A tyrosine in a surface loop, followed directly by a proline, gives this site its character. It offers a broad aromatic face with a polar hydroxyl at its edge, so both greasy and hydrogen-bonding partners can use it. The target is the PPM-type phosphatase domain-containing protein from Dehalococcoidia bacterium DG_22. All the structures here are modelled, and every effect on binding comes from a computed judgement of the interface, not from an experiment.

Target sequence: MVAEIWVGQFCIVGGEAREQGPWLGVFPARGRALGADLYVLVEPALPGSEDFCQPLVAVIGRLFRQQRLSVTGALLASLRAAHNHLRDWNDRSLREHRVGAGATCLALRGAEAYLAQAGPALAYCRHQGQLQPLSPQEATAVEPIGIAAEFYPTFSRCQVAAGNVLLLTTTSLPSIADDQVMENLLALQAPDILPELYSLVRHLPDFAALLVTFLPIEP

Starting binder, a 63-residue minibinder: MKKEKILEIKAKSKEEMFKILEKYDGPFIRIRLEKRKDEDDDSYYLVFTLPEDSTSVEIDIEL

Predicted structure:
């Protein structure tokens, strides 16, 4: 069953709301062997890491488009490249604070959603009326990109259909919205979700969210 | 809660663990990568959570 995909996003940068921002990336599958669209959120995990997120989004998107591996293999290769990028910076900064990041990458191919996460990272999936938060669960998986000695991203996969909702978000959200608030939010009609989310987070100095909704195709 | 199947695959090295994942294009709900120290050497595992379909599951993992 094929669904129409609607993608929306917003960010808050220095207290200012924007429709696009440096922590989010959208990489359509045009002319690629994988045939998967990629959506990326990278957030800072350590103080002073904010300016490093945009380069990581770019690295991830570029490397993913170059891969001829499985979707999961392409996600792994892309996140390893991001990790190595920050490790190289950190090695050159011997007397400075290290930088680190967290990332959620979502690859959509047909009716399949592939998720890869490393460091502090958060996504929500609403499927068949049930809300599932998705984040790295293992102690090694939650260590920041660029810092982790053993870089082991976590991978998830699910089928998606009309009525499903996927949200990529910065990890600050649970301190503002508990599971019940999130369940009510993601049950809203698709055009209402991001405006309502913004009303909850508009006081934050920095925030990012990317929403993917799957709408029925009219006969 | 739906029932899930767990499959663990031991790799001889971190590099082999990544190569298995790079080639894998079969079903899964979740994949975790683990390093275990049960002996003098490190052992690496891929831990698959798979759908609980009652059919026989063929996982074609070629090294």
């Amino acid at each position: 069953m094929v669904a129409e995909i609607w993608v929306g996003q917003f960010c808050i940068v220095g207290g200012e709301a924007r429709e696009q921002g440096p922590w989010l990336g959208v990489f359509p599958a045009r002319g690629r062997a994988l045939g998967a669209d990629l959506y990326v959120l990278v957030e800072p995990a350590l103080p002073g890491s904010e300016d490093f997120c945009q380069p990581l989004v770019a690295v991830i998107g570029r490397l993913f488009r170059q891969q001829r591996l499985s979707v999961t293999g392409a996600l792994l290769a892309s996140l390893r490249a991001a990790h190595n990028h920050l490790r190289d910076w950190n090695d050159r900064s011997l007397r400075e604070h290290r930088v680190g990041a967290g990332a959620t990458c979502l690859a959509l191919r047909g009716a399949e959603a592939y998720l890869a996460q490393a460091g502090p990272a958060l996504a929500y999936c609403r499927h068949q009326g049930q809300l599932q938060p998705l984040s790295p669960q293992e102690a090694t998986a939650v260590e920041p990109i660029g810092i982790a000695a053993e870089f082991y991203p976590t991978f998830s996969r699910c089928q998606v259909a009309a009525g499903n909702v996927l949200l990529l978000t910065t990890t600050s959200l649970p301190s503002i919205a508990d599971d019940q608030v999130m369940e009510n939010l993601l049950a809203l009609q698709a055009p209402d979700i991001l405006p309502e989310l913004y009303s909850l987070v508009r006081h934050l100095p920095d925030f990012a969210a990317l929403l993917v909704t799957f709408l029925p195709i009219e006969p | 809660m739906k029932k899930e199947k767990i499959l663990e695959i031991k790799a001889k090295s971190k590099e082999e663990m990544f190569k298995i994942l790079e080639k894998y294009d079969g079903p899964f709900i979740r994949i975790r990568l683990e390093k275990r120290k049960d002996e003098d050497d490190d052992s690496y595992y891929l831990v698959f959570t798979l759908p609980e379909d009652s059919t026989s599951v063929e996982i074609d993992i070629e090294l």

The tyrosine is target Tyr152. Beside it lies a target helix offering Thr72, Gly73, Leu76, Ala77 and Arg80, and after it a strand running from Thr154 to Arg157. The binder meets the helix and loops with its first helix, and its second strand pairs with the target strand through backbone hydrogen bonds. Charge matters too: target Glu150 and Glu138 are negative, Arg80, Arg109 and Arg157 positive. In each round, ask what the old side chain was doing and whether the new one can still do it.

## Round 1: positions 22, 29 and 31

The substitutions are glutamate 22 to leucine, isoleucine 29 to methionine and isoleucine 31 to valine. Binder Glu22, on the helix, lies against target Leu69 and Gly73 and hydrogen-bonds with Ser70 through its backbone. Ile29 and Ile31 sit on the pairing strand, bonded backbone to backbone with target Arg157 and Phe155; Ile31 also covers the Phe155 side chain.

Model output for the three together: strongly impaired binding to the target. The running best stays the starting design. The model finds no placement it trusts, so there are no new contacts to interpret, and the blame cannot be divided.

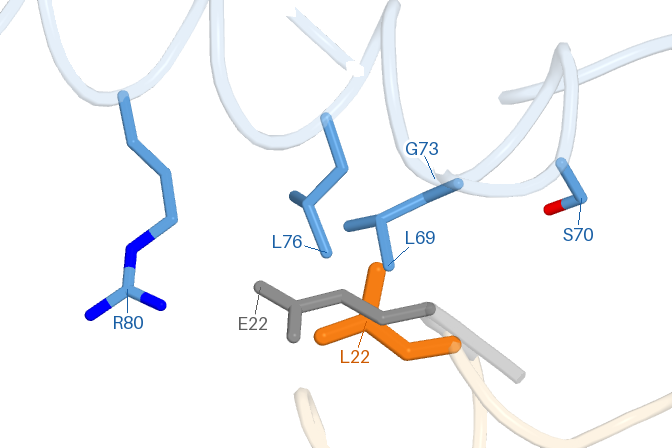
Glutamate 22 to leucine, near target Leu69, Ser70, Gly73, Leu76 and Arg80; the old side chain is gray, the new one orange and the target's residues blue. Each close-up shows one of several predicted models, with close polar atoms joined by dashes; some don't hold up in repeat predictions, and the text doesn't count them.

## Round 2: positions 24 and 28

Tyrosine 24 becomes phenylalanine and phenylalanine 28 becomes serine. Both are in the binder loop between helix and strand. Tyr24 gives a backbone hydrogen bond to target Ser70, while Phe28 nestles among target Tyr114, Phe155, Ser156 and Arg157.

The pair is likely, relative to the running best, highly detrimental to binding the target, by prediction. The starting design remains in place. Again no trustworthy placement emerges. A plausible reason is that serine is too small and polar to replace the broad contact of Phe28, though the change at 24 came along with it.

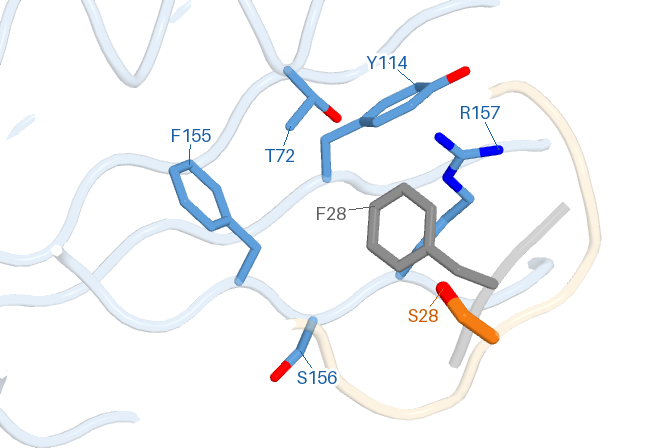
Phenylalanine 28 to serine, with target Thr72, Tyr114, Phe155, Ser156 and Arg157.

## Round 3: positions 22, 25 and 34

The substitutions are glutamate 22 to arginine, aspartate 25 to lysine and glutamate 34 to glycine. Glu22 has the contacts described in round 1. Asp25, in the loop, touches target Ser70 and forms a salt bridge with Arg109. Glu34, on the strand, sits near target Glu138, which carries the same negative charge.

Here the trio is examined as one. Predicted binding to the target is greatly diminished by it, and the running best is unchanged. Arg22 keeps its neighbors and one backbone bond to Ser70, but the backbone bond from binder Tyr24 disappears. Lys25 still touches Ser70; being positive, it cannot keep the salt bridge with Arg109, which probably contributes.

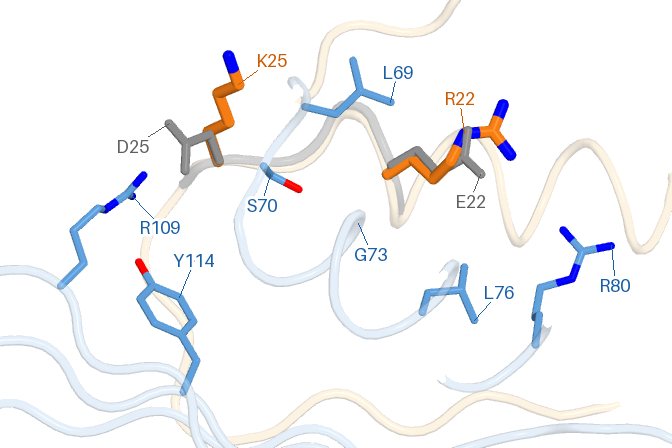
Glutamate 22 to arginine and aspartate 25 to lysine, with target Leu69, Ser70, Gly73, Leu76, Arg80, Arg109 and Tyr114.

## Round 4: positions 22 and 30

Glutamate 22 becomes methionine and arginine 30 becomes leucine. Arg30 is a strand residue resting against target Thr154.

Model output for this pair: impaired binding to the target, plainly but less severely than in the earlier rounds. The starting design stays. Met22 adds contact with target Leu76 and keeps a backbone bond to Ser70, and Leu30 still meets Thr154. The contacts do little to explain the loss.

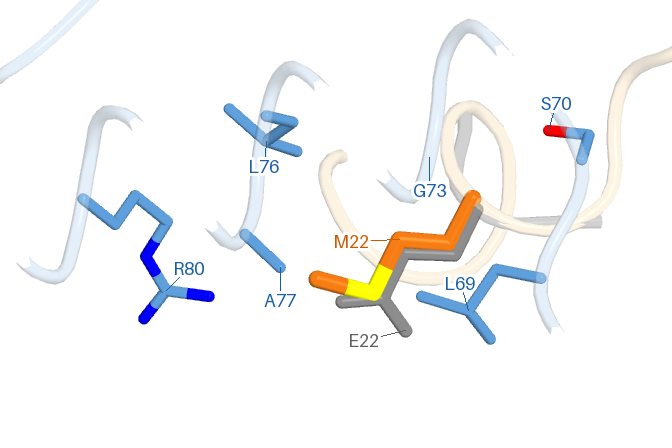
Glutamate 22 to methionine, with target Leu69, Ser70, Gly73, Leu76, Ala77 and Arg80.

## Round 5: positions 18, 21 and 25

The substitutions are phenylalanine 18 to leucine, leucine 21 to glycine and aspartate 25 to glycine. On the binder helix, Phe18 covers target Leu76 and Arg80, and Leu21 fits against Thr72, Leu76 and Phe155. Asp25 has its salt bridge with Arg109.

The set is likely, relative to the running best, highly detrimental to binding the target, according to the model. The starting design is kept. The predicted placement is lost. Glycine has no side chain to fill the space of Leu21, a likely part of the cause, but three changes arrive at once.

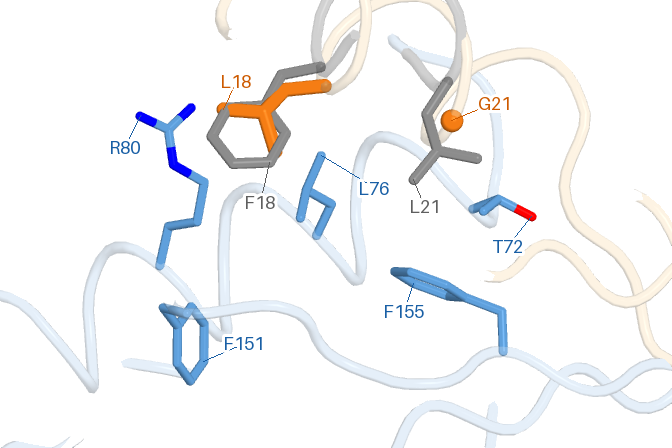
Leucine 21 to glycine and phenylalanine 18 to leucine, the variant laid onto the earlier design's pose, with target Thr72, Leu76, Arg80, Phe151 and Phe155.

## Round 6: positions 30 and 33

Arginine 30 becomes histidine and leucine 33 becomes methionine. Arg30 rests against target Thr154; Leu33, also on the strand, lies against Tyr152.

Here the pair is examined, and predicted binding to the target is enhanced by it. Both substitutions are carried forward in a new running best. His30 keeps Thr154 and hydrogen-bonds through its side chain to the backbone of Phe155 and to Ser156. Met33 reaches Pro153 as well as Tyr152. Binder Gly26 gains a backbone bond to Arg157, while Arg32 loses its salt bridge with Glu138. The new polar contacts of His30 may help, but the pair is not separated.

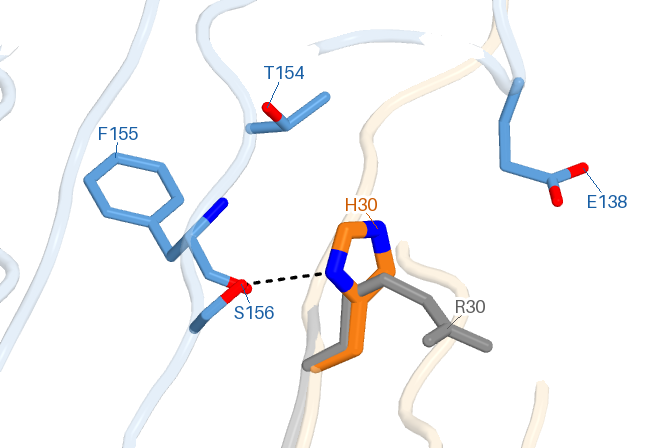
Arginine 30 to histidine, with target Glu138, Thr154, Phe155 and Ser156.

## Round 7: positions 14, 22 and 28

The substitutions are lysine 14 to glutamate, glutamate 22 to leucine and phenylalanine 28 to tyrosine. Lys14, early in the helix, forms a salt bridge with target Glu150 and touches Tyr152. Glu22 and Phe28 have their earlier partners.

Model output for the three: improved binding to the target. All are carried forward in the new running best. Glu14 gives up the salt bridge but hydrogen-bonds to Tyr152. Leu22 now meets Gly73, Leu76 and Ala77. Tyr28 stays against Phe155, Ser156 and Arg157, and adds contact and a hydrogen bond with Thr72. The salt bridge from Asp25 to Arg109 is lost. Tyrosine plausibly suits this spot by being aromatic and polar at once, though no single substitution is isolated.

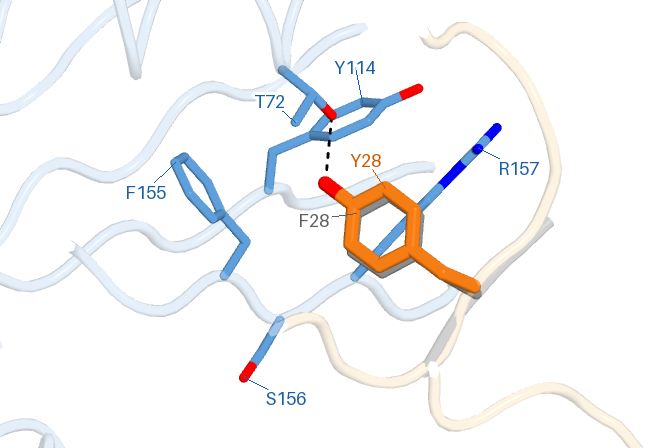
Phenylalanine 28 to tyrosine, with target Thr72, Tyr114, Phe155, Ser156 and Arg157.

## Round 8: positions 17 and 30

Methionine 17 becomes arginine and histidine 30 becomes glycine. Met17, on the helix, lies against target Tyr152; His30 hydrogen-bonds to Ser156.

This pair is likely, relative to the running best, detrimental to binding the target, again by prediction. The round 7 design stays. Arg17 still reaches Tyr152, but Gly30 only grazes Phe155 and Ser156. With no side chain, glycine cannot replace histidine's hydrogen bond, a reasonable partial explanation.

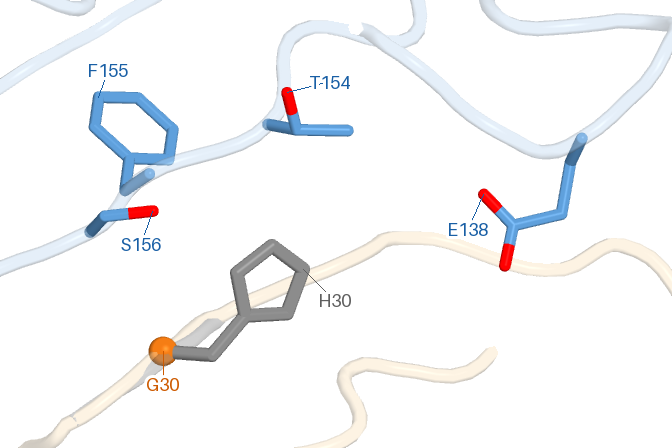
Histidine 30 to glycine, with target Glu138, Thr154, Phe155 and Ser156.

## Round 9: positions 21, 28 and 29

The substitutions are leucine 21 to alanine, tyrosine 28 to histidine and isoleucine 29 to leucine. Leu21 lies against target Leu76 and Phe155, Tyr28 has its contacts from round 7, and Ile29 pairs by backbone with Arg157.

Here the trio is examined, and predicted binding to the target is greatly diminished by it. The running best is unchanged. The binder settles in a different place, where Ala21 and His28 have only faint contact with target Glu19 and Glu4, and Leu29 has no lasting partner. The smaller alanine may weaken the helix contact, but the shift belongs to the whole set.

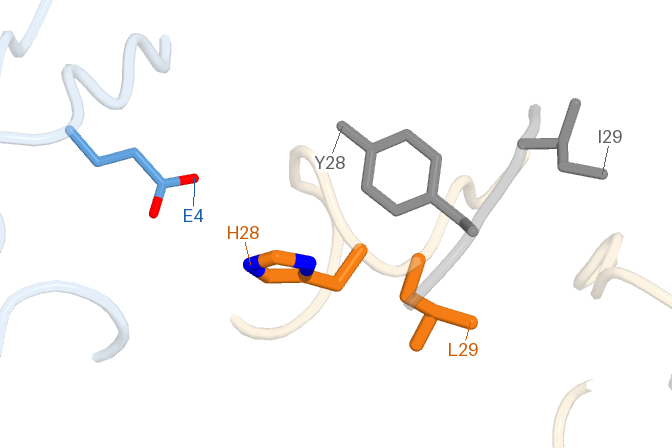
Tyrosine 28 to histidine and isoleucine 29 to leucine, the old binder laid onto the new pose, with target Glu4.

## Round 10: positions 24 and 33

Tyrosine 24 becomes leucine and methionine 33 becomes isoleucine. Tyr24 contributes its backbone bond to target Ser70; Met33 covers Tyr152 and Pro153.

Model output for the pair: strongly impaired binding to the target. The running best holds. Leu24 keeps the backbone bond, but Ile33 loses Pro153. Elsewhere, Glu14 loses Tyr152 and Glu15 loses its salt bridge with Arg80. Those losses fit the result without showing which substitution causes them.

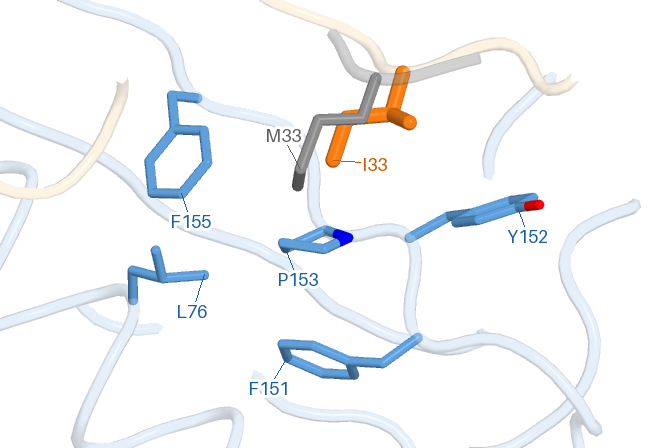
Methionine 33 to isoleucine, with target Leu76, Phe151, Tyr152, Pro153 and Phe155.

## Round 11: positions 22, 28 and 33

The substitutions are leucine 22 to methionine, tyrosine 28 to serine and methionine 33 to phenylalanine. Leu22 touches target Gly73, Leu76 and Ala77; the other two have the contacts already described.

Together they are likely, relative to the running best, highly detrimental to binding the target, as modelled. Nothing is carried forward. Met22 and Phe33 actually gain neighbors, but Ser28 keeps only a faint touch on Arg157. The loss of the aromatic ring at 28 is the likeliest reason in view.

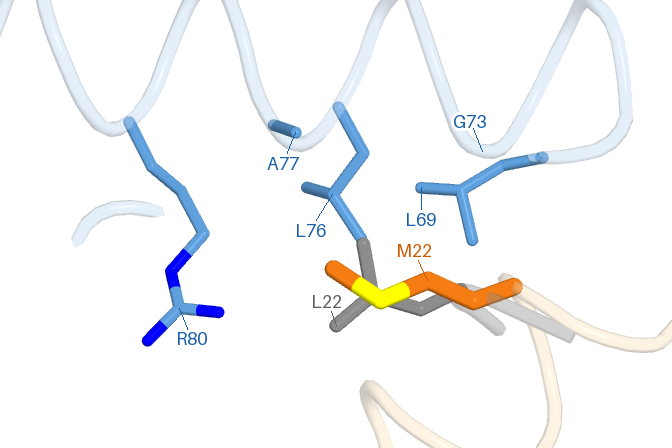
Leucine 22 to methionine, with target Leu69, Gly73, Leu76, Ala77 and Arg80.

## Round 12: positions 28 and 35

Tyrosine 28 becomes arginine and lysine 35 becomes histidine. Lys35, on the strand, touches target Glu150 and Tyr152 and forms a salt bridge with Glu150.

Here the pair is examined, and predicted binding to the target is greatly diminished by it. The running best stays. Arg28 keeps the hydrogen bond to Thr72 but loses Phe155 and sits near Arg157, positive beside positive. His35 hydrogen-bonds to Glu150 in place of the salt bridge. Repulsion at 28 probably contributes.

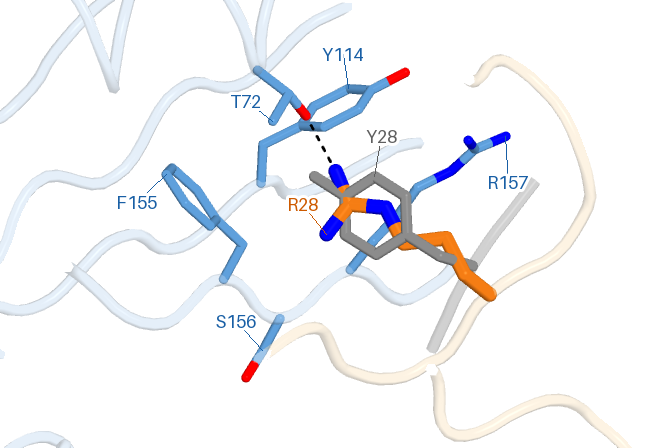
Tyrosine 28 to arginine, with target Thr72, Tyr114, Phe155, Ser156 and Arg157.

## Round 13: positions 29 and 41

Isoleucine 29 becomes valine and aspartate 41 becomes glutamate. Ile29 pairs by backbone with target Arg157; Asp41, in a loop, has no lasting target contact.

Model output for the pair: essentially unaltered binding to the target. The running best is retained without these substitutions. Val29 keeps the same backbone pairing, and Glu41 remains without a partner. Both swaps are conservative, which fits.

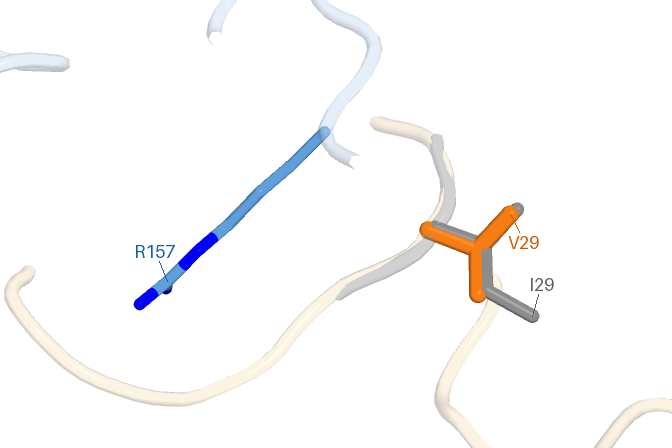
Isoleucine 29 to valine, with target Arg157.

## Round 14: positions 15, 31 and 35

The substitutions are glutamate 15 to glutamine, isoleucine 31 to phenylalanine and lysine 35 to arginine. Glu15, on the helix, forms a salt bridge with target Arg80; Ile31 pairs with and covers Phe155; Lys35 serves Glu150 and Tyr152.

The set is likely, relative to the running best, highly detrimental to binding the target, on the model's estimate. The running best stands. Uncharged Gln15 has no lasting contact, Phe31 adds Thr72, and Arg35 keeps the salt bridge but loses Tyr152. Losing the charge at 15 may matter; the rest is unresolved.

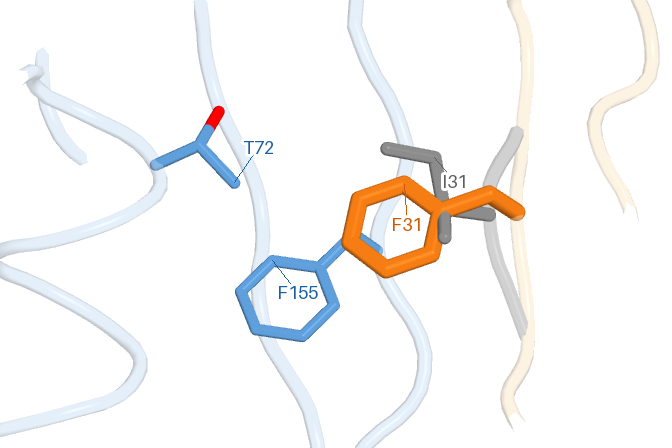
Isoleucine 31 to phenylalanine, with target Thr72 and Phe155.

## Round 15: positions 17, 26 and 31

The substitutions are methionine 17 to alanine, glycine 26 to isoleucine and isoleucine 31 to methionine. Met17 lies against target Tyr152, Gly26 gives a backbone bond to Arg157, and Ile31 has its usual place on Phe155.

Here the trio is examined, and predicted binding to the target is greatly diminished by it. The running best is kept. Met31 retains its partners, but Ala17 touches nothing lastingly and Ile26 loses its backbone bond. Alanine is probably too short to replace methionine against Tyr152.

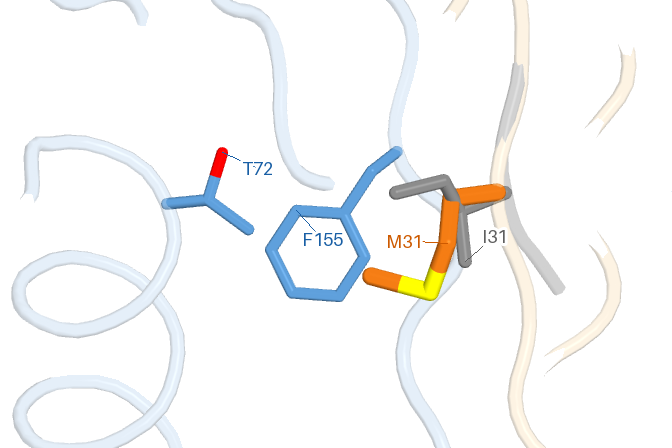
Isoleucine 31 to methionine, with target Thr72 and Phe155.

## What this target wants from a binder

The overall best is the round 7 design, predicted to be far better than the start. It carries glutamate 14, leucine 22, tyrosine 28, histidine 30 and methionine 33.

Final binder: MKKEKILEIKAKSEEEMFKILLKYDGPYIHIRMEKRKDEDDDSYYLVFTLPEDSTSVEIDIEL

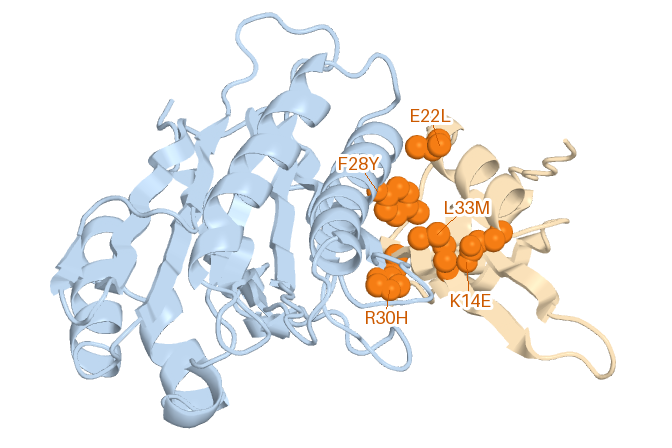
The whole final complex, target pale blue and binder pale orange, with the side chains that differ from the start as orange spheres.

The predictions favor a greasy helix face: Phe18 and Leu21 against target Leu76, with Met17 against Tyr152. Rounds that shrink 17 or 21 all lose, though always in company. Leucine 22 belongs to the best design but also to the failed first round, so its value depends on context.

Position 28 gives the steadiest lesson. Tyrosine appears in the best design, while serine, histidine and arginine appear only in losing sets. An aromatic side chain with a polar edge is favored, and a positive charge near Arg157 is best avoided.

On the strand, keep the backbone pairing at 29 and 31. Valine at 29 looks tolerable; valine, phenylalanine and methionine at 31 occur only in losing sets, so isoleucine is the cautious choice. Histidine 30 offers hydrogen bonds toward Phe155 and Ser156, and methionine 33 covers Tyr152 and Pro153; their alternatives fare worse, but never alone.

For charge, the predictions favor glutamate 15 facing Arg80 and lysine 35 facing Glu150. Not every salt bridge is essential, since round 7 improves while losing two. Avoid trading away several contacts at once, and treat these preferences as hypotheses for single-substitution tests.